# Recognising a DUF2442 domain protein with a helical minibinder

The target is a DUF2442 domain-containing protein from Sulfuricurvum sp., and the binder is a 92-residue minibinder. All structures and binding effects described here come from computation, and none is an experimental measurement.

Target sequence: MKLKEAQNISGYKFLFIFENGEKKEANIEPLISQYISKDETNTAHVDEEWGCLEFKNGSVDIEPKTLYTFVKSV

Starting design: GEEEEAVEEILSLMTPEKQAFLALVIKRIGLRTFIRFAVKLRREFSEKETQEILSTVFKKLRAIRYASHDGASEEEIQAKIDELAEFIEAVA

Predicted starting complex, target first:
């Protein structure tokens, strides 16, 4: 499931909109805090080619199926 | 020295998994070519140009990783390795 939009709410908390229309708020600290500090969460972008969440000019990315699975399990 | 620092600067931007896939690219182009690329990034490009080049490397590396995770054929994965290898060779 590809990501369509991501909005950083605060810290590691985001609002995600997926291609299927699902809208989910989730704290993704477990997925990214090893690589992304709270100061860097505002670098978040959705890559339109892959539908992945990326940070820091693309140096860190979360695969779409990984993000979707995580968000559904919380 | 400078060569080691230049290589470490690039590797520090990557997860261990990304480093493993990058190693396949380095095997194709040769270590000396990769070192030359790393030093050149440090010395010969503006900050904006460096970020654009690195962004391209990250996107091409992502294509390899996602193809591998999706169970793509060995031929498809190798073609994507070749794409990144050719990009690095062109910059180096």
């Amino acid at each position: 499931m590809k990501l369509k939009e991501a909005q950083n709410i605060s810290g590691y908390k985001f609002l995600f909109i997926f291609e299927n229309g699902e809208k989910k708020e989730a704290n993704i600290e477990p997925l990214i805090s090893q690589y992304i500090s709270k100061d860097e969460t505002n670098t978040a972008h959705v890559d339109e080619e892959w539908g992945c969440l990326e940070f820091k000019n693309g140096s860190v990315d979360i695969e779409p199926k990984t993000l979707y699975t995580f968000v559904k399990s919380v | 020295g400078e060569e080691e620092e230049a290589v470490e600067e690039i590797l520090s931007l990557m997860t261990p998994e990304k480093q493993a896939f990058l190693a396949l690219v380095i095997k194709r182009i040769g270590l000396r070519t990769f070192i030359r690329f790393a030093v050149k990034l440090r010395r010969e490009f503006s900050e904006k140009e460096t970020q654009e080049i690195l962004s391209t490397v990250f996107k091409k590396l992502r294509a390899i990783r996602y193809a591998s995770h999706d169970g793509a054929s060995e031929e498809e994965i190798q073609a994507k390795i070749d794409e990144l290898a050719e990009f690095i060779e062109a910059v180096a």

The binder lays its fourth helix across target strands and loops rich in acidic residues. Along this helix, Q51 hydrogen-bonds to target N57, and F58 rests against target G58 and S59. Binder K59, R62 and R65 form salt bridges among target D47, E54 and D61, while binder R62, A63 and Y66 lie against target W50. Farther on, binder H69 hydrogen-bonds to target E63, and binder D70 pairs with target K65. From the second helix, K18 reaches target S59 and D61.

Each trial makes replacements in the binder and is compared with the baseline, the best design up to that point.

## Trial 1: A63Y/H69R

A63Y/H69R is predicted to be severely damaging. Originally, binder A63 sits against target W50 and H69 hydrogen-bonds to target E63. The variant cannot be placed reliably, so its contacts are unknown. Tyrosine may be too bulky for the alanine's space, but either replacement could be responsible.

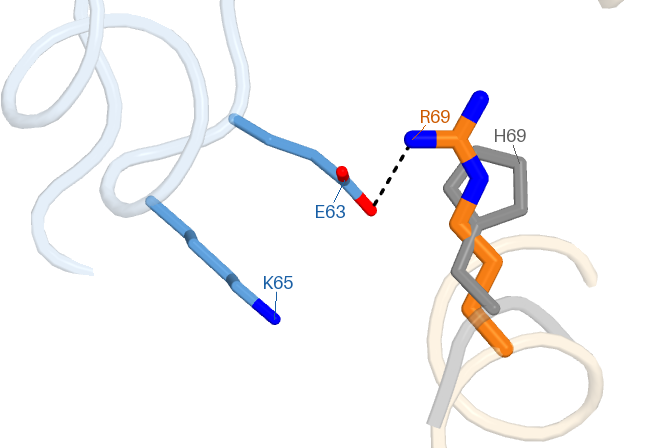
H69R near target E63 and K65, with the old side chain in gray, the new one in orange and target residues in blue. The close-ups each come from a single predicted structure, whose polar contacts are dashed; only those that persist from model to model count as bonds in the text.

## Trial 2: H69G

With H69G, predicted affinity is lower. The histidine's hydrogen bond and packing with target E63 give way to a faint contact with target K65, and binder R62 loses its bond to the target G58 backbone. Glycine offers the glutamate no side chain and may also loosen the helix.

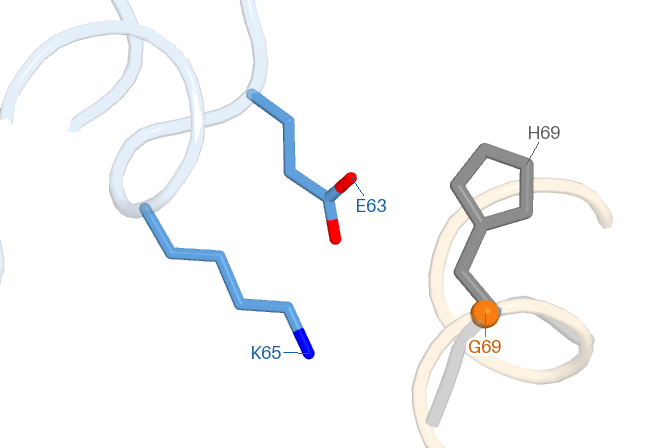
H69G beside target E63 and K65.

## Trial 3: S55R

S55R is expected to help. Serine only grazes target N57, whereas arginine lies along it, hydrogen-bonds to its backbone and forms salt bridges with target D47 and E54. Binder K59 also gains a salt bridge to target E49. A long, positive side chain apparently reaches acidic groups that serine cannot. This design becomes the baseline.

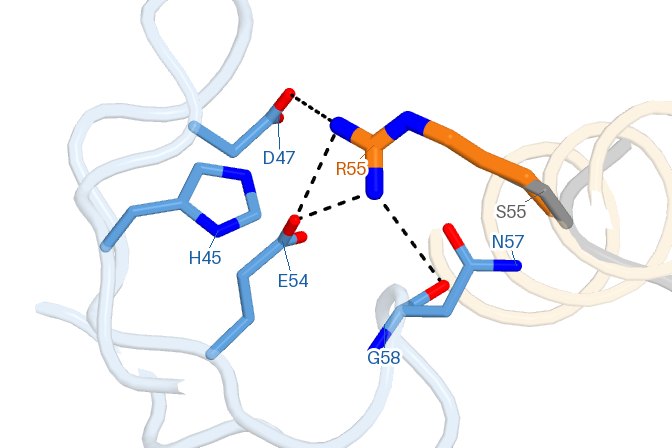
S55R with target D47, E54 and N57.

## Trial 4: K59R/A63V

Predicted binding is reduced by K59R/A63V. Arginine keeps the lysine's salt bridges to target D47 and E49, and valine, like alanine, touches target W50. Binder R62 gains contact with target E54 but loses its bond to the target G58 backbone. The added bulk may disturb R62, though the contacts do not clearly explain the result.

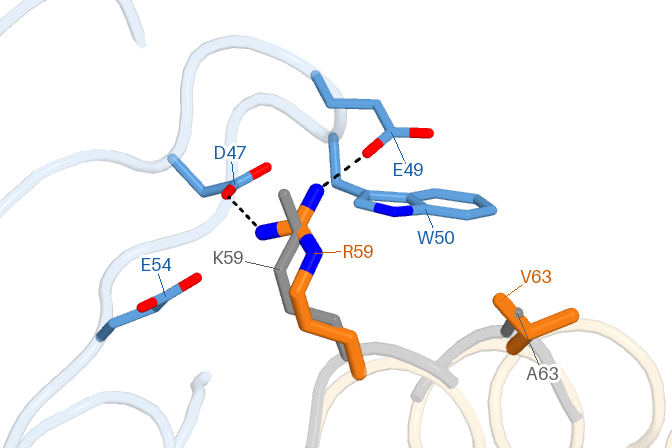
K59R/A63V with target D47, E49, W50 and E54.

## Trial 5: F58V/K59G

F58V/K59G is expected to hurt greatly. Valine retains the ring's contact with target G58 but not S59, and glycine gives up the salt bridges to target D47 and E49. Binder Q51 also loses its hydrogen bonds to target N57. Packing and charge pairing diminish together, so their costs cannot be separated.

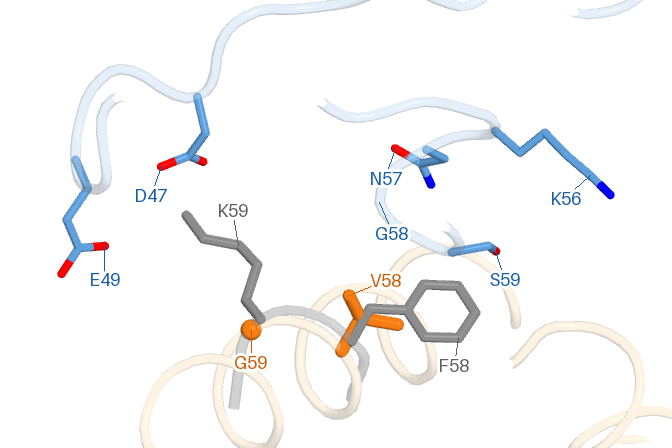
F58V/K59G with target D47, E49, G58 and S59.

## Trial 6: K18N/Y66R

For K18N/Y66R, predicted affinity is much lower. Asparagine preserves the lysine's bond to the target S59 backbone but not its salt bridge to target D61. Binder Y66 covers target W50, C52, E63 and P64 and hydrogen-bonds to D61, while arginine keeps only the W50 contact. Binder D70 also parts from target K65. A flexible, charged chain is probably a poor substitute for the ring, even among acidic residues.

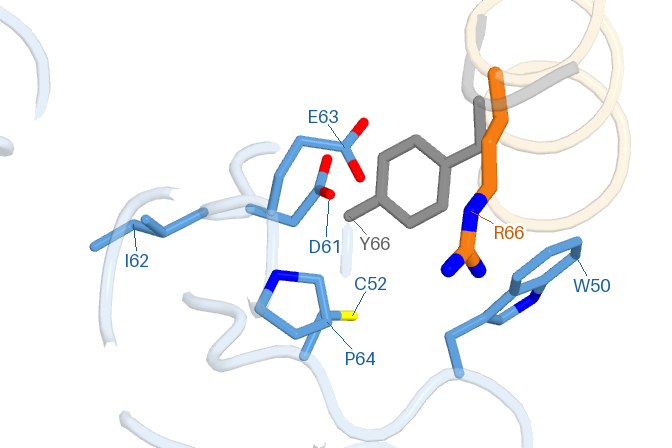
Y66R with target W50, C52, D61, E63 and P64.

## Trial 7: F58N/K59E

The pair F58N/K59E is predicted to be very harmful. Asparagine scarcely reaches target G58 and S59, where the phenylalanine rested. Glutamate makes no lasting contact and is plausibly repelled by the lysine's former partners, target D47 and E49. Binder Q51 again loses its bonds to target N57.

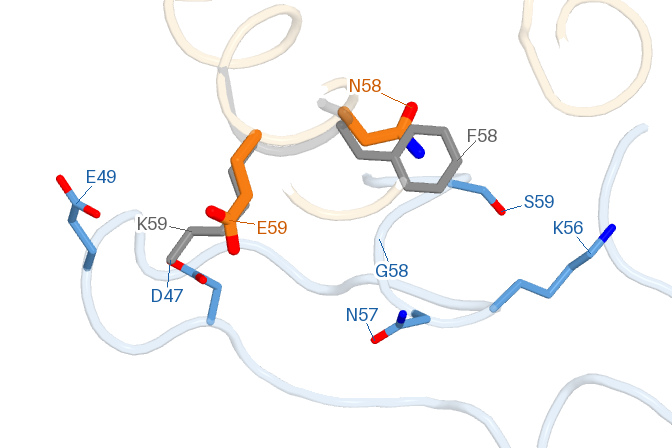
F58N/K59E with target D47, E49, G58 and S59.

## Trial 8: K18Y/Y66H

K18Y/Y66H lowers predicted affinity. Binder Y18 leans on target S59 and hydrogen-bonds to target D61, replacing the lysine's backbone bond and salt bridge. Binder H66 retains only target W50 among the tyrosine's partners, and binder D70 loses its salt bridge. The smaller ring seems unable to span the site, although position 18 may also contribute.

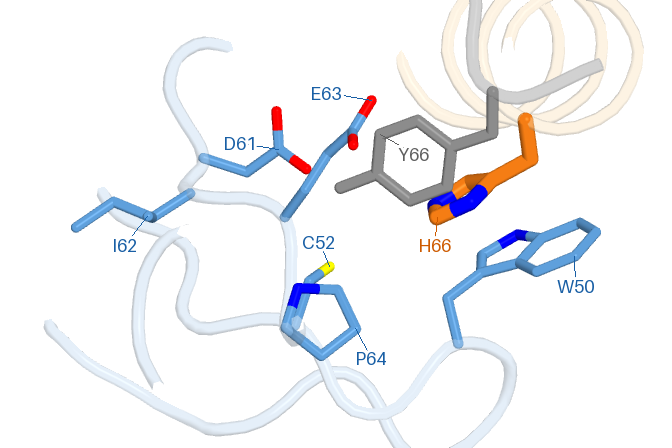
Y66H with target W50, C52, D61, E63 and P64.

## Trial 9: R62H/Y66N

R62H/Y66N is expected to hurt badly, and no dependable binding arrangement emerges. In the baseline, binder R62 pairs with target D47, E54 and D61, bonds to the G58 backbone and joins binder Y66 against target W50 and C52. Histidine and asparagine are shorter and carry little or no charge, so they probably cannot sustain this network.

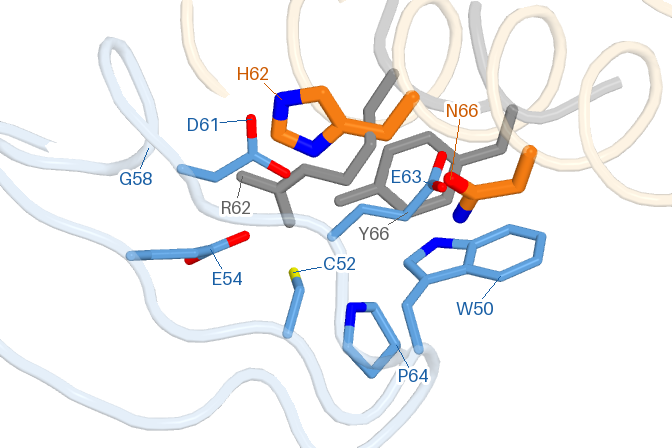
R62H/Y66N with target W50, C52, E54 and D61.

## Trial 10: K18L/F58Y

K18L/F58Y is predicted to be advantageous. Leucine surrenders the lysine's polar contacts and only brushes target S59. Tyrosine covers target G58 and S59 as phenylalanine does, and binder Y66 gains packing against target D61. These contacts do not account for the gain, and neither replacement can be credited alone. Both enter the baseline.

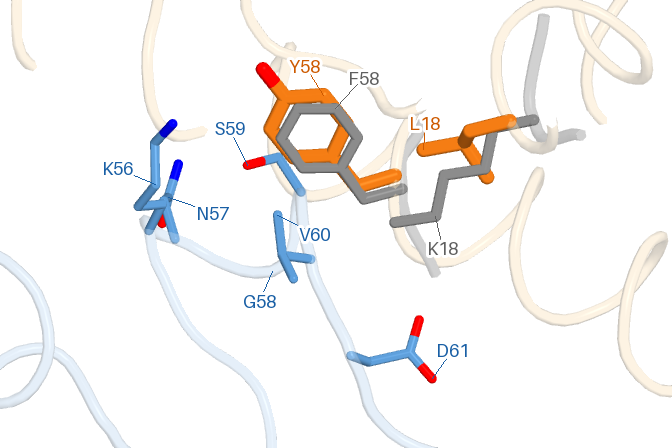
K18L/F58Y with target G58, S59 and D61.

## Trial 11: R65Q/H69F

Predicted binding is sharply reduced with R65Q/H69F. In the baseline, binder R65 forms salt bridges with target D61 and E63, and H69 hydrogen-bonds to E63. The variant's position on the target is uncertain. Glutamine lacks the charge and phenylalanine the hydrogen-bond donor, which may leave these acids poorly partnered.

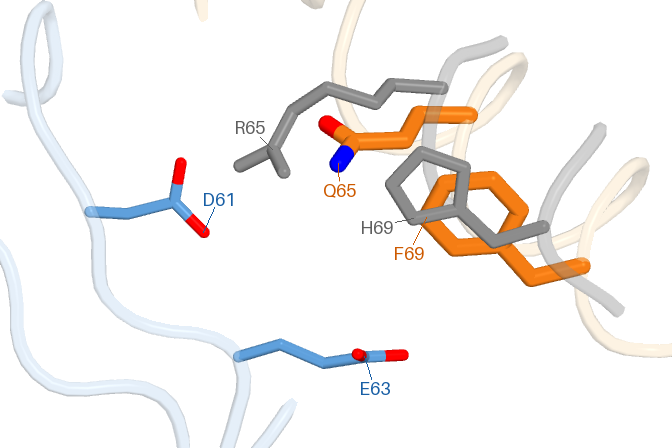
R65Q/H69F beside target D61 and E63.

## Trial 12: R55N/A63R

R55N/A63R is predicted to be highly damaging, and the complex cannot be modelled with confidence. Asparagine removes the charge that pairs binder R55 with target E54, while arginine puts a long chain where binder A63 meets target W50. Lost attraction and crowding are both possible causes.

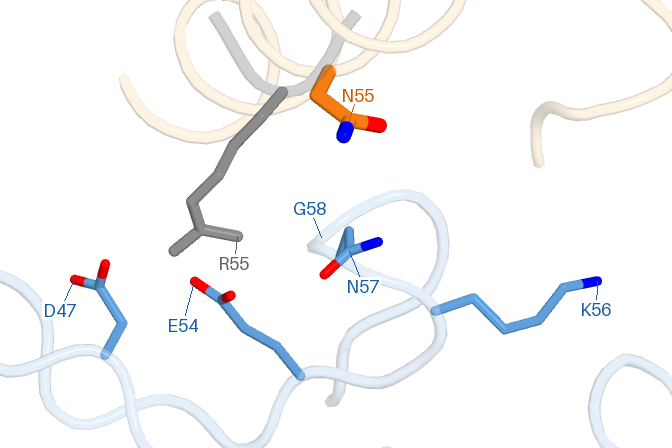
R55N with target D47, E54 and N57.

## Trial 13: R55S/Y58F

R55S/Y58F, which restores the starting residues at both positions, is expected to hurt. Phenylalanine keeps the tyrosine's contacts with target G58 and S59. Serine loses the salt bridge to target E54 and the bond to the target N57 backbone, and binder K59 loses target E49. This largely reverses the gains of trial 3, suggesting that the arginine matters, though Y58F may share the cost.

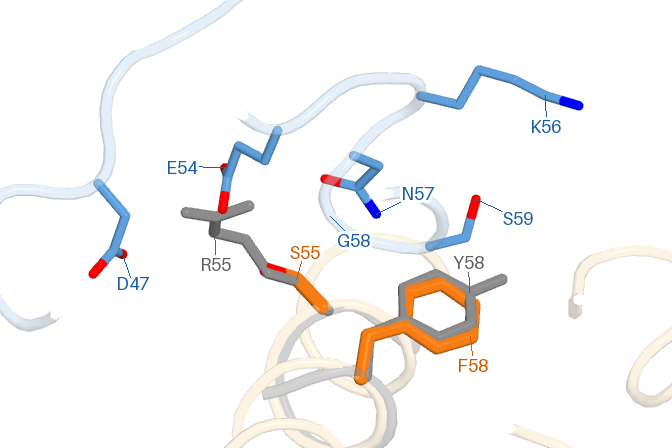
R55S/Y58F with target E54, N57, G58 and S59.

## Trial 14: R62N/R65H

With R62N/R65H, predicted affinity is far lower. The two arginines share target D61 and between them also pair with target D47, E54 and E63. No trustworthy placement is found without them. Shorter, largely neutral side chains probably leave this acidic surface uncompensated.

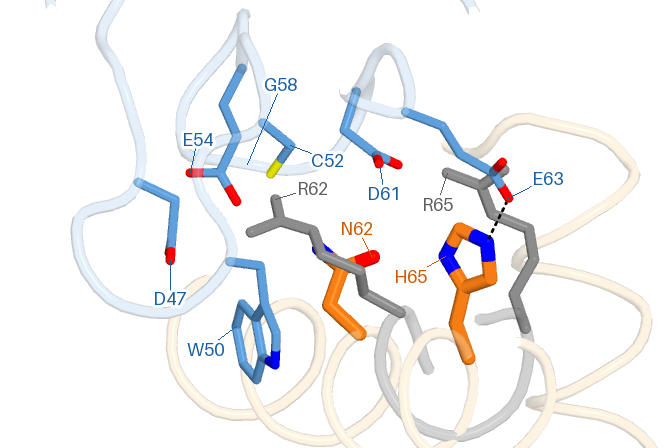
R62N/R65H with target D47, E54, D61 and E63.

## Trial 15: L13K/L18N

L13K/L18N is predicted to be helpful. Binder N18 hydrogen-bonds to the target S59 backbone, which L18 hardly reaches. Position 13 loses its own backbone bond to target S59, and binder H69 loses packing against target E63. The new bond or the added positive charge might explain the gain, but neither is tested alone. Both replacements join the baseline. N18 also appears in trial 6, so that loss may owe more to Y66R.

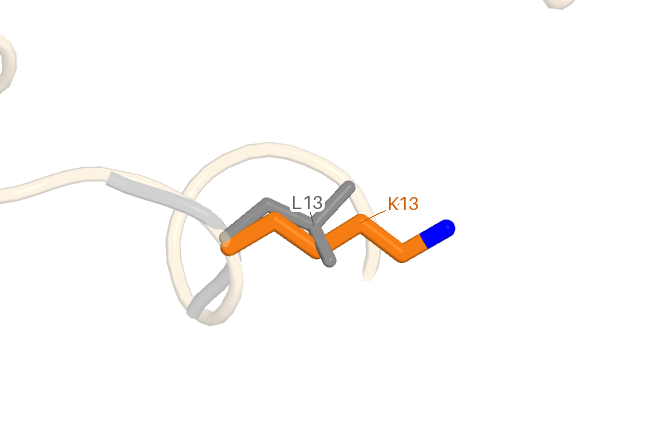
L13K, with no target residue near enough to be drawn.

## Trial 16: R62Y/Y66N

R62Y/Y66N is predicted to be very harmful, and the binder has no well-defined position on the target. Tyrosine cannot reproduce the salt bridges from binder R62 to target D47, E54 and D61. Asparagine is probably too small to cover target W50, E63 and P64 as Y66 does. Either loss could be responsible.

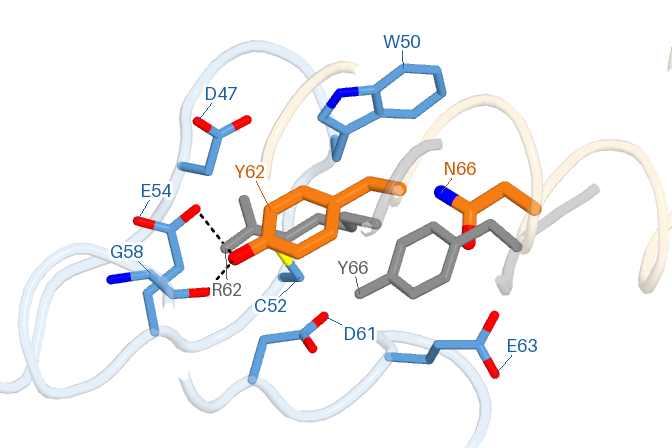
R62Y/Y66N with target D47, W50, E54, D61 and E63.

## Trial 17: Y66F

Y66F greatly reduces predicted binding. Phenylalanine still lies against target W50, E63 and P64 and adds C52, but the hydrogen bond to target D61 disappears. Since the side chains differ only by a hydroxyl, that bond appears to be important. A ring alone does not seem to suffice here.

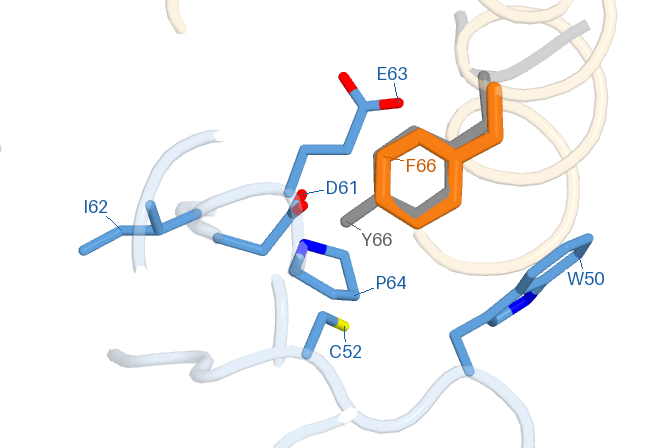
Y66F with target W50, C52, D61, E63 and P64.

## Trial 18: Y58T

For Y58T, predicted affinity is much lower. Threonine makes only glancing contact with target G58 and S59, which the tyrosine covers. Binder N18 and Q51 lose their hydrogen bonds to target S59 and N57, and new contacts by binder Y66 and H69 do not compensate. Glycine leaves its backbone exposed to a flat ring, and this packing may steady the neighbouring bonds.

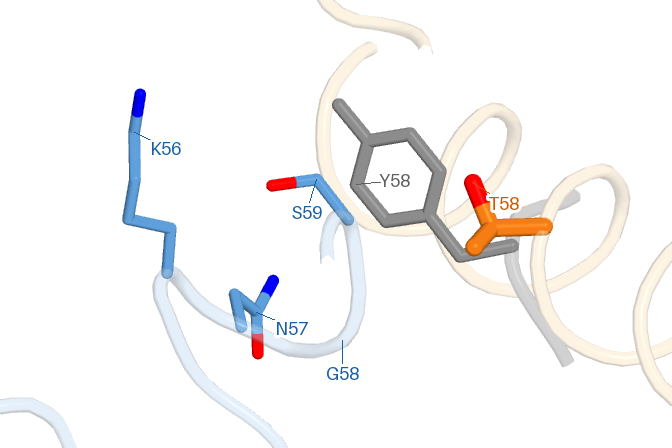
Y58T with target N57, G58 and S59.

## The resulting design and what the target favors

The best design is the baseline from trial 15, which differs from the start by L13K/K18N/S55R/F58Y. Its predicted binding is greatly improved over the start, and its interface is modelled with confidence.

Final design: GEEEEAVEEILSKMTPENQAFLALVIKRIGLRTFIRFAVKLRREFSEKETQEILRTVYKKLRAIRYASHDGASEEEIQAKIDELAEFIEAVA

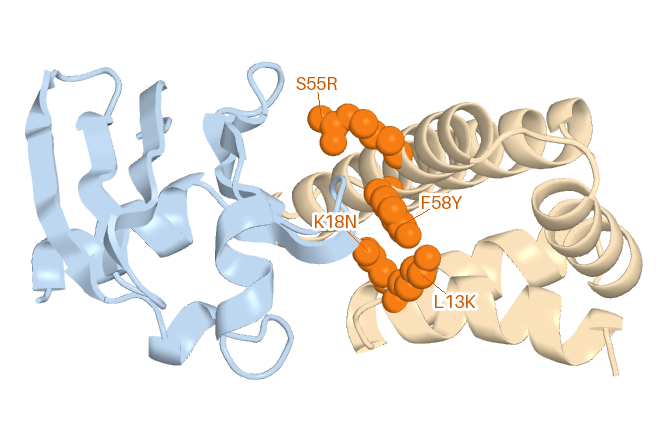
The whole final complex, with the target in pale blue, the binder in pale orange and side chains that differ from the start as orange spheres.

The predictions favor a helix that presents long, positive side chains to target D47, E49, E54 and D61. Binder R55, K59, R62 and R65 supply them. The evidence is most direct for R55, since the others change only in pairs.

They also favor aromatic rings at two binder positions. Position 58 suits tyrosine or phenylalanine lying over target G58 and S59. Position 66 suits tyrosine specifically, with its ring against target W50 and P64 and its hydroxyl bonded to D61. Around these, binder N18, Q51 and H69 provide hydrogen bonds to target S59, N57 and E63.

The changes to avoid, on these predictions, are a small side chain at binder position 58, loss of the hydroxyl at 66, glycine at 69, and removal or reversal of the helix's positive charges. Alanine remains the cautious choice at 63, where every larger residue, always tried with another replacement, accompanies lower predicted affinity.